# Mutating a minibinder against a Chitinophaga DUF5071 protein

A tyrosine sits on a helix of the DUF5071 domain-containing protein from Chitinophaga, with oily side chains, asparagines and glutamates for company. That patch is the target site for a 68-residue helical minibinder. All structures and binding effects here are computed, not measured, and may be mistaken.

Target sequence: MKYPPFVPAHKSDEEAIKLLRKTEWSKARPYAMALLEWLQDINSPHFNPIYNYLMPYIHELGAEFCEVFRSDDNIWKTNCIYLLEKARAPLSDTNLLALLMRIATDPTPGEICDDTAQAARELAEEWNLL

Starting binder: SSLRFDRHQARAKKNLLRSLVLHSPALREEGLRRVDEFERAIDEATDEEAFDRIQQEQKDFQAEIEAA

Predicted starting complex, target first:
Amino acid sequence: MKYPPFVPAHKSDEEAIKLLRKTEWSKARPYAMALLEWLQDINSPHFNPIYNYLMPYIHELGAEFCEVFRSDDNIWKTNCIYLLEKARAPLSDTNLLALLMRIATDPTPGEICDDTAQAARELAEEWNLL
Amino acid sequence: SSLRFDRHQARAKKNLLRSLVLHSPALREEGLRRVDEFERAIDEATDEEAFDRIQQEQKDFQAEIEAA
Repeated sequence: MKYPPFVPAHKSDEEAIKLLRKTEWSKARPYAMALLEWLQDINSPHFNPIYNYLMPYIHELGAEFCEVFRSDDNIWKTNCIYLLEKARAPLSDTNLLALLMRIATDPTPGEICDDTAQAARELAEEWNLL
Repeated sequence: SSLRFDRHQARAKKNLLRSLVLHSPALREEGLRRVDEFERAIDEATDEEAFDRIQQEQKDFQAEIEAA
């Protein structure tokens, strides 16, 4: 699959980030999942620019966050929970809320070890789900 | 609450710096002391300005490691 130029192709792709900052959300929206994949490594040079770009649009990304929470990448889940914490109000996606509550209350051993469970509990408390 | 991400990010960077120091024999003992100083600063930070300062210091230290 070929992505538009504003989706980074590799860790050195600074031109993609320059374009992303100028890209209207409606154009980037179809590629939100590809952008979220760049949040897997918080030490990546693209993490902060993409985190900041997505932040205003969190309320539209319930389905994409559900894909993250269904994955086996617990660190990615943790990073996305911190992005969700920046939402002004809880998201309305009931599948997302159920997945968050499962992580918070019935975590896997990996979700405990990678602090995913703790991050989920804190967010659930902030959203008044616990 | 908003500082939870800042602390998480700073800790992840500190862990990367520790790994880089361990692979740089010339810096090892002094570098590990610098990493311990970061750990303390991260734990004590109470506002965004403290985390911005930590982030800049971590960036500068990484450049030192890479130049060594």

The tyrosine is the target's Tyr82, and the binder meets the site with its first helix. Each design below makes one mutation in the running best, initially the starting binder, and is compared with it. Mutations are always in the binder.

1. Q: What does L16T do in the first helix?

A: It is predicted to be severely damaging. Leu16 rests against the target's Asn43, in a loop, and with threonine the complex can no longer be modelled reliably. Threonine is shorter and branches next to the backbone, which suits helices poorly, so lost reach and a less stable helix may both contribute.

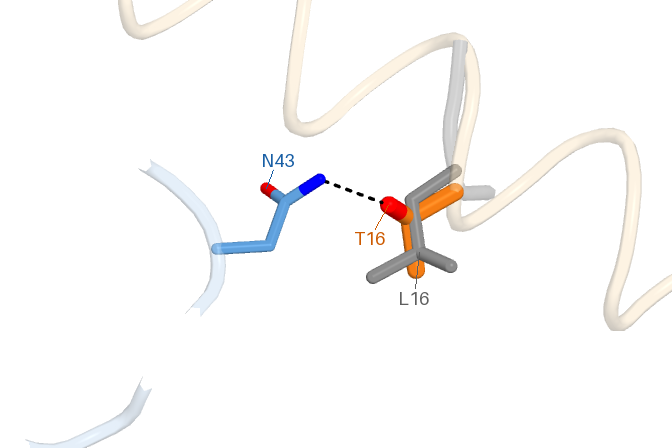
L16T beside the target's Asn43, with the old side chain in gray, the new one in orange and target residues in blue. Throughout, dashed lines are the polar contacts of just the one model drawn; the text counts only contacts that most of the models share.

2. Q: How does L16E fare at the same position?

A: This design is a poorer predicted binder. Glu16 still lies against the target's Asn43, so the contacts alone do not explain the drop. Glutamate may keep some of leucine's reach and helix preference while offering a less suitable, charged surface. Leu16 stays.

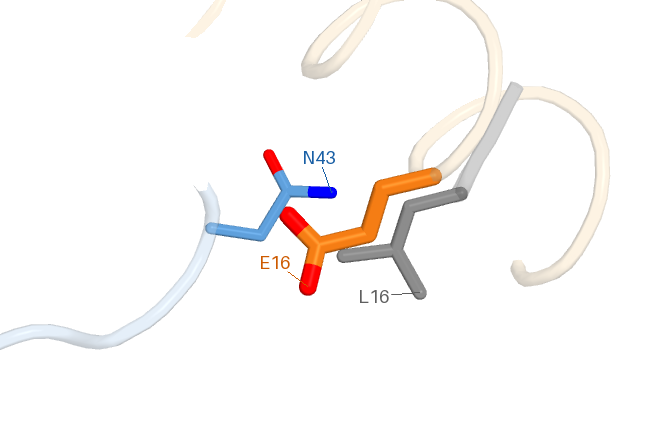
L16E with the target's Asn43.

3. Q: What happens with H8V?

A: The mutation is predicted to be very damaging. His8 hydrogen bonds to the target's Asn79 and leans on Tyr82, whereas the valine design has no trustworthy placement on the target. Valine has neither a polar group nor a flat ring, so it probably cannot take over either job.

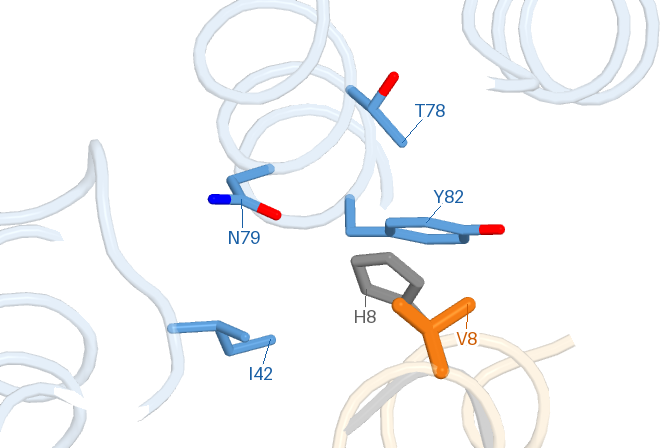
H8V laid onto the earlier design's pose, with the target's Ile42, Thr78, Asn79 and Tyr82.

4. Q: And Q9S, one residue along?

A: The result is a far poorer predicted binder. Gln9 runs past the target's Ile42 and hydrogen bonds to Asn48. With serine, the binding geometry becomes uncertain. Serine can form hydrogen bonds too, but it is likely too short to reach that partner or cover the isoleucine.

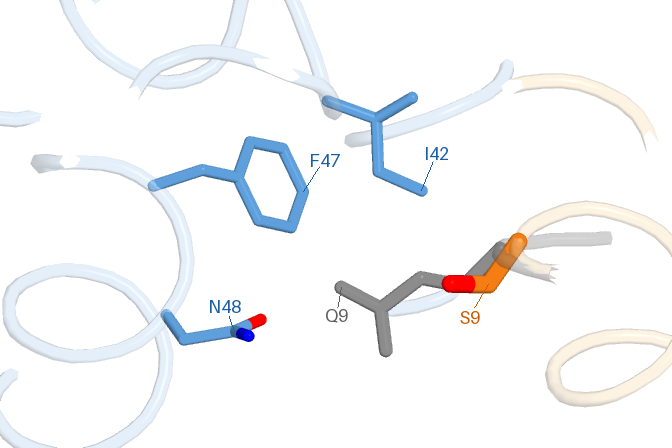
Q9S with the target's Ile42, Phe47 and Asn48.

5. Q: Where does R4V leave the binder?

A: It leaves a much poorer predicted binder. Arg4 forms salt bridges with the target's Glu85, Glu122 and Glu126, and also lies along Tyr82 and Glu122. No dependable complex emerges with valine, plausibly because a short, neutral side chain has nothing to offer an acidic cluster.

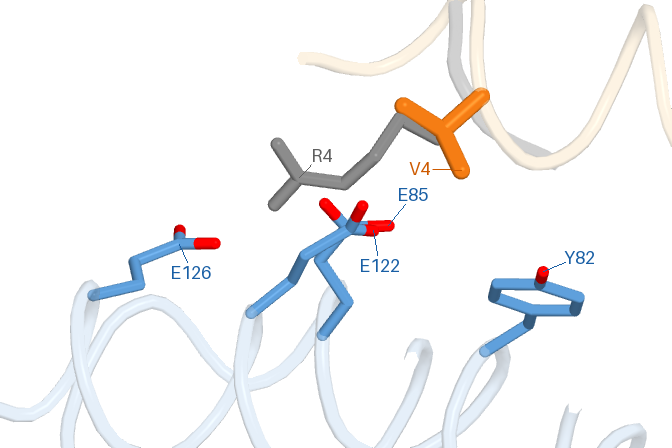
R4V with the target's Tyr82, Glu85, Glu122 and Glu126.

6. Q: What comes of swapping one ring for another with F5H?

A: The swap is predicted to be highly damaging. Phe5 nestles among the target's Ile42, Phe47, Tyr51 and Tyr82, a largely hydrophobic, aromatic pocket. The histidine design cannot be placed with confidence. Its ring is smaller and more polar, so it may fill the pocket less well and cost more to pull out of water.

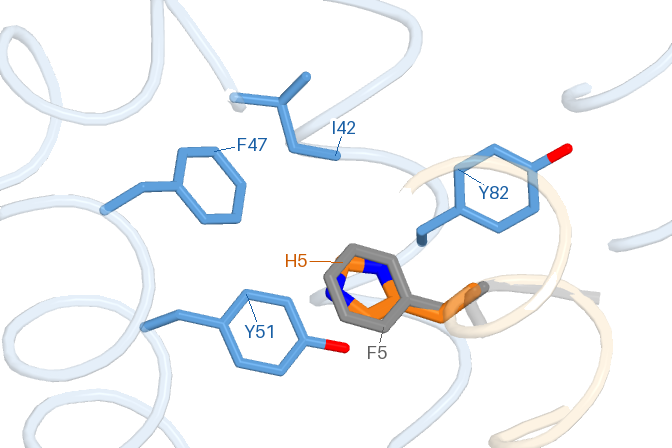
F5H laid onto the earlier design's pose, with the target's Ile42, Phe47, Tyr51 and Tyr82.

7. Q: What is the effect of S2W, in the loop before the first helix?

A: It is predicted to be damaging. Ser2 only grazes the target's Lys86, and Trp2 only grazes Glu85. Elsewhere, the binder's Arg4 now presses against Glu85, while its Phe5 touches Lys86 and its Asp6 forms a salt bridge with that lysine. These gains do not account for the decline, and they show that extra contacts need not make a better design.

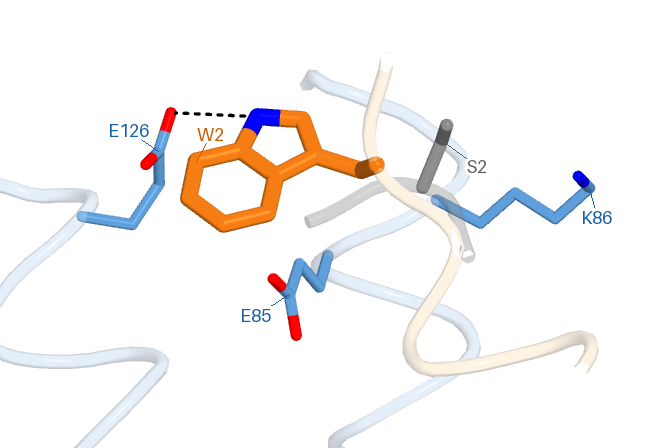
S2W with the target's Glu85, Lys86 and Glu126.

8. Q: How does the first helix respond to A12V?

A: The design is a far poorer predicted binder. Ala12 makes a backbone hydrogen bond with the target's Asn43, and the valine version yields no reliable arrangement. A backbone bond requires close approach, which a bulkier side chain could obstruct.

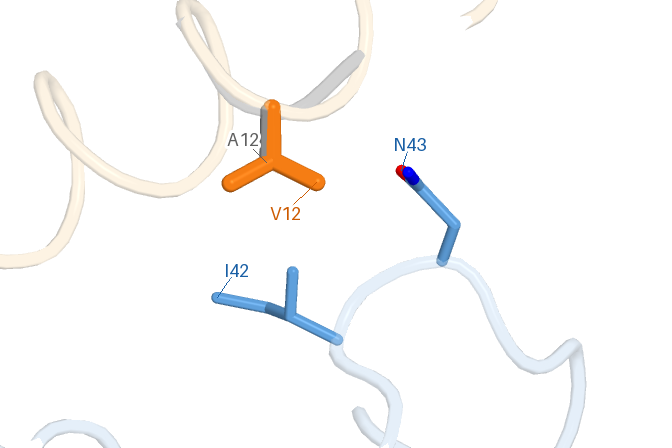
A12V laid onto the earlier design's pose, with the target's Ile42 and Asn43.

9. Q: What about A12Y?

A: This mutation is predicted to be severely damaging. Tyrosine takes the place of the alanine whose backbone bonds to the target's Asn43, and the model cannot settle on a complex. Unlike valine, tyrosine does not branch next to the backbone, so bulk is the simpler explanation for both results.

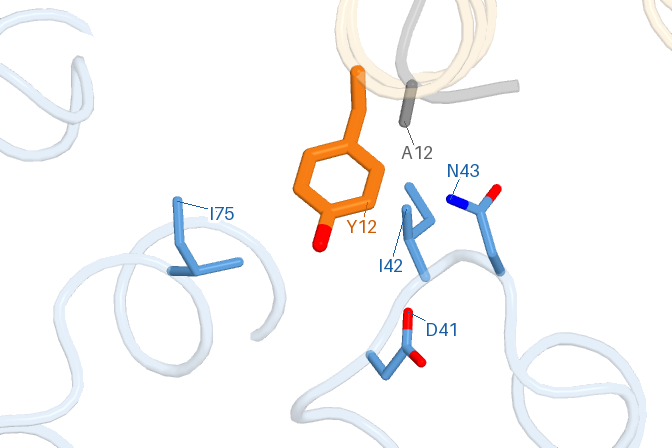
A12Y with the target's Asp41, Ile42, Asn43 and Ile75.

10. Q: What does H8Y bring?

A: It is predicted to be advantageous. Tyr8 keeps histidine's hydrogen bond to the target's Asn79 and its contact with Tyr82, and also reaches Ile42 and Thr78. The larger ring seems to fill more of the space while still supplying a polar group, a combination valine lacks. H8Y is carried forward as the new running best.

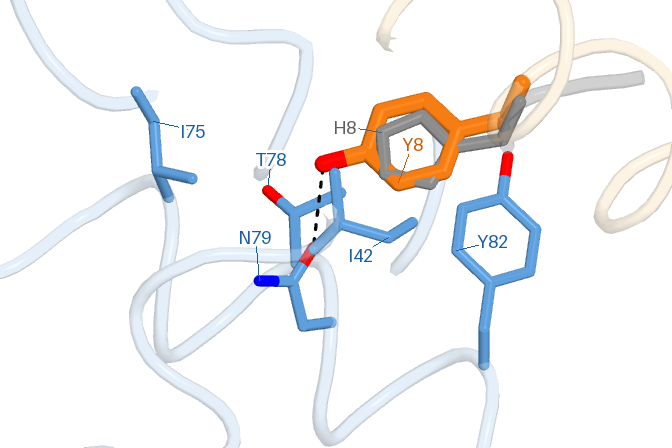
H8Y with the target's Ile42, Ile75, Thr78, Asn79 and Tyr82.

11. Q: With Tyr8 in place, how does R4M compare?

A: It gives a much poorer predicted binder. Met4 lies against the target's Tyr82, but arginine's salt bridges to Glu85, Glu122 and Glu126 disappear, as does its packing against Glu122. Methionine is long and flexible yet uncharged. Together with the valine result, this suggests that the position needs positive charge and that length alone is insufficient.

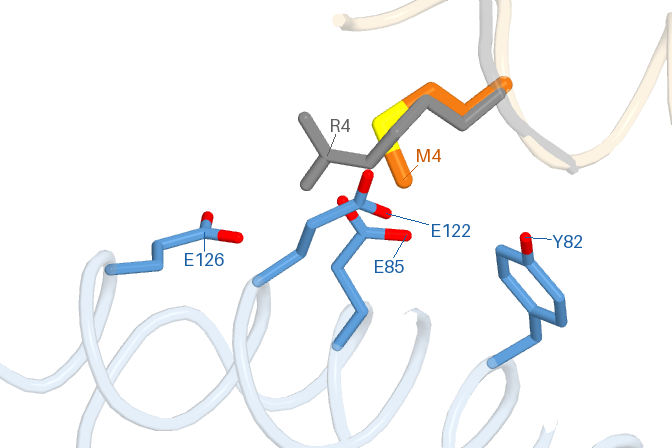
R4M with the target's Tyr82, Glu85, Glu122 and Glu126.

12. Q: How does F5M turn out?

A: The mutation is predicted to be damaging. Met5 touches the same target residues as phenylalanine: Ile42, Phe47, Tyr51 and Tyr82. The difference may lie in the quality of the fit, since a flexible chain is hydrophobic enough for the pocket but cannot present a rigid, flat face to the surrounding rings.

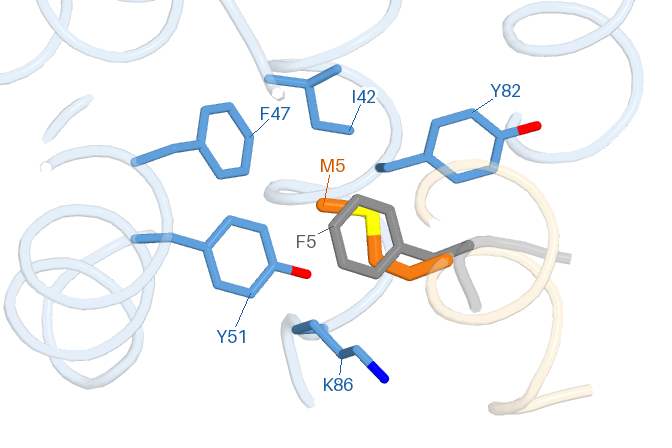
F5M with the target's Ile42, Phe47, Tyr51, Tyr82 and Lys86.

13. Q: What follows from Y8E?

A: A far poorer predicted binder follows. Tyr8 touches the target's Ile42, Thr78 and Tyr82 and hydrogen bonds to Asn79, while the glutamate design has no credible bound model. Glutamate could accept a hydrogen bond, but it lacks the ring shared by histidine and tyrosine and would bring a charge into partly nonpolar surroundings.

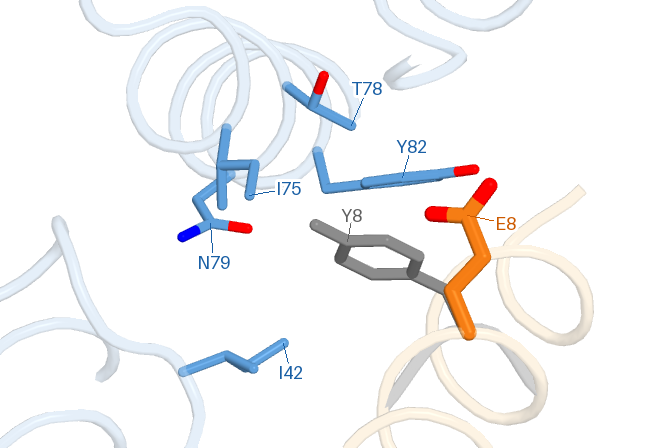
Y8E laid onto the earlier design's pose, with the target's Ile42, Ile75, Thr78, Asn79 and Tyr82.

14. Q: What does A12L do on this background?

A: It is predicted to be very damaging. Where alanine allows a backbone hydrogen bond to the target's Asn43, leucine leaves the binder's position in doubt. Leucine is comfortable in helices, which strengthens the inference that valine, tyrosine and leucine are all simply too big for this spot.

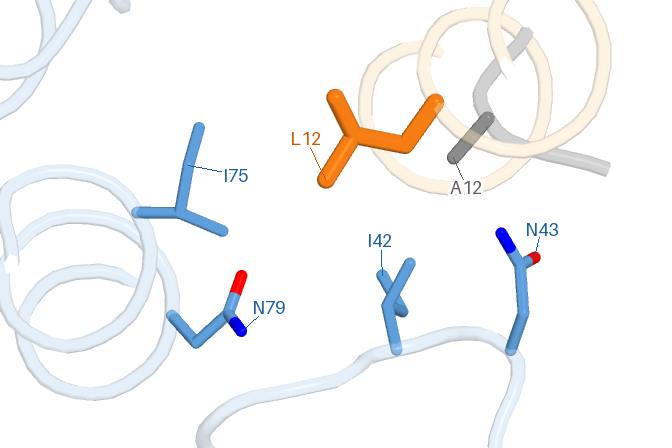
A12L with the target's Ile42, Asn43, Ile75 and Asn79.

15. Q: What difference does the added hydroxyl of F5Y make?

A: It makes the design a poorer predicted binder. Tyr5 retains phenylalanine's contacts with the target's Ile42, Tyr51 and Tyr82 but loses Phe47. The hydroxyl may be awkward to bury, nudging the ring out of its preferred seat. The same side chain can thus suit position 8 and fall short at position 5.

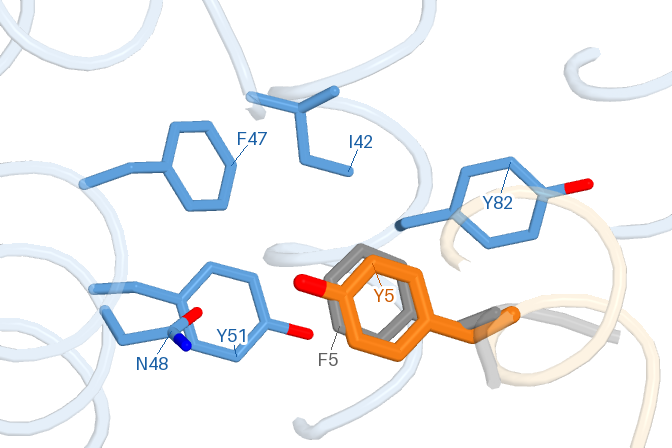
F5Y with the target's Ile42, Phe47, Asn48, Tyr51 and Tyr82.

16. Q: How is F5R received?

A: It is predicted to be highly damaging. Without phenylalanine among the target's Ile42, Phe47, Tyr51 and Tyr82, this design has no well-defined binding mode. Arginine can stack on aromatic rings, but burying its charge is probably too costly. At this position the more polar replacements, histidine and arginine, fare worse than methionine and tyrosine.

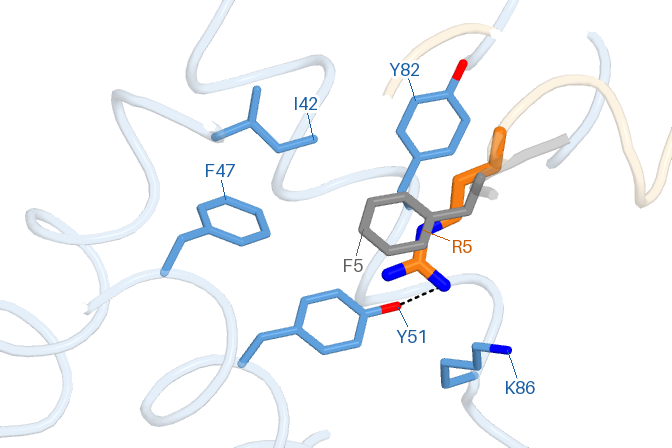
F5R with the target's Ile42, Phe47, Tyr51, Tyr82 and Lys86.

17. Q: What is the outcome of Q9Y?

A: The design is a poorer predicted binder. Tyr9 touches the target's Ile42 and Asn48, but glutamine's hydrogen bond to Asn48 is gone, and the binder's Phe5 loses its own contact with Ile42. Tyrosine seems to have the reach that serine lacks, but with an ill-matched tip and enough bulk to disturb a neighbour.

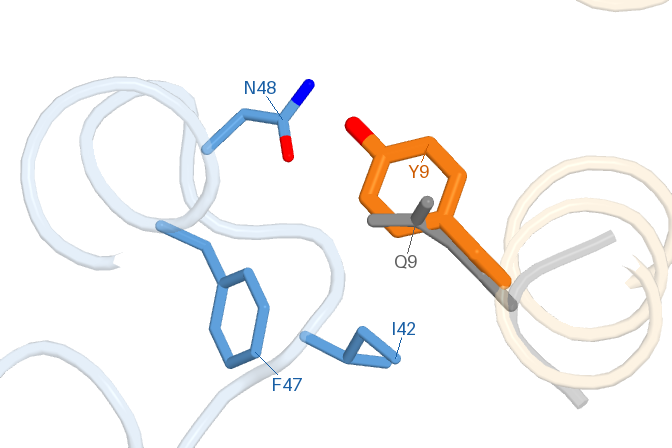
Q9Y with the target's Ile42, Phe47 and Asn48.

18. Q: What about Q55S, over in the third helix?

A: It is predicted to be tolerated, with essentially no change. Gln55 only brushes the target's Asn48, and Ser55 makes no consistent contact with the target. So marginal an interaction apparently contributes little. The running best keeps Gln55.

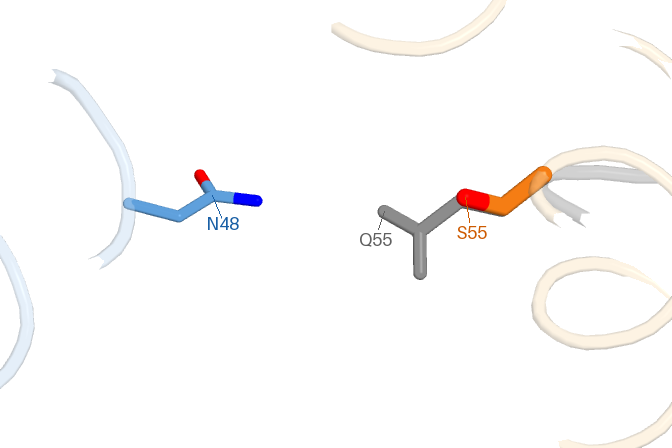
Q55S with the target's Asn48.

19. Q: Back in the opening loop, what does S2N do?

A: It yields a better predicted binder. In the running best, Ser2 skims the target's Glu85, and Asn2 skims both Glu85 and Glu126. A modest polar amide may suit this acidic edge better than serine or bulky tryptophan, but such faint contacts do not establish the cause. S2N is carried forward.

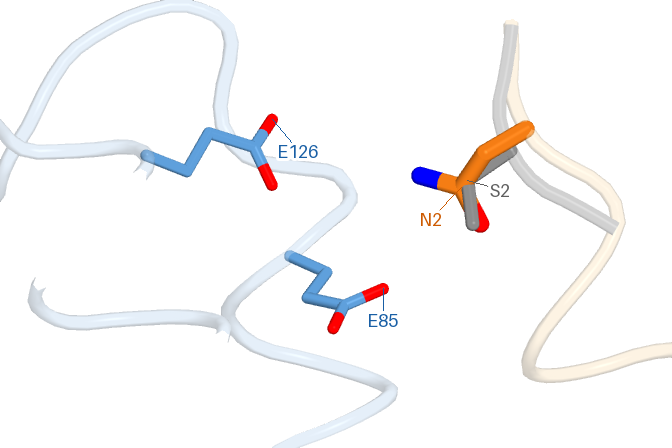
S2N with the target's Glu85 and Glu126.

The best design overall is S2N+H8Y. It is a far better predicted binder than the starting sequence, and its interface is modelled with confidence.

Final binder: SNLRFDRYQARAKKNLLRSLVLHSPALREEGLRRVDEFERAIDEATDEEAFDRIQQEQKDFQAEIEAA

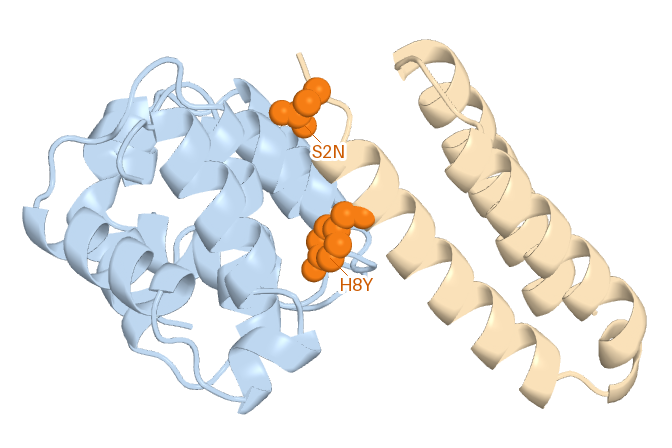
The whole final complex, with the target in pale blue, the binder in pale orange and the side chains changed by S2N+H8Y as orange spheres.

What does this target want from a binder? The predictions favor one helix face, with positions 4, 5, 8, 9, 12 and 16 carrying the interface. Position 4 does best with arginine, whose long, positive side chain meets the target's Glu85, Glu122 and Glu126. Position 5 prefers phenylalanine, a nonpolar ring for the pocket formed by the target's Ile42, Phe47, Tyr51 and Tyr82. Position 8 prefers tyrosine, which combines packing with a hydrogen bond to the target's Asn79.

Further along, the predictions favor glutamine at position 9 for its hydrogen bond to the target's Asn48, a small alanine at 12 for close approach to Asn43, and leucine at 16 against that same asparagine. At the margins, asparagine is the best of the residues tried at position 2, while glutamine and serine do about equally well at 55.

The changes to avoid, by these predictions, are removing the charge at position 4, adding polarity or dropping the ring at 5, and using valine or glutamate at 8. Also disfavored are a short or bulky residue at 9, a larger one at 12, threonine or glutamate at 16, and tryptophan at 2.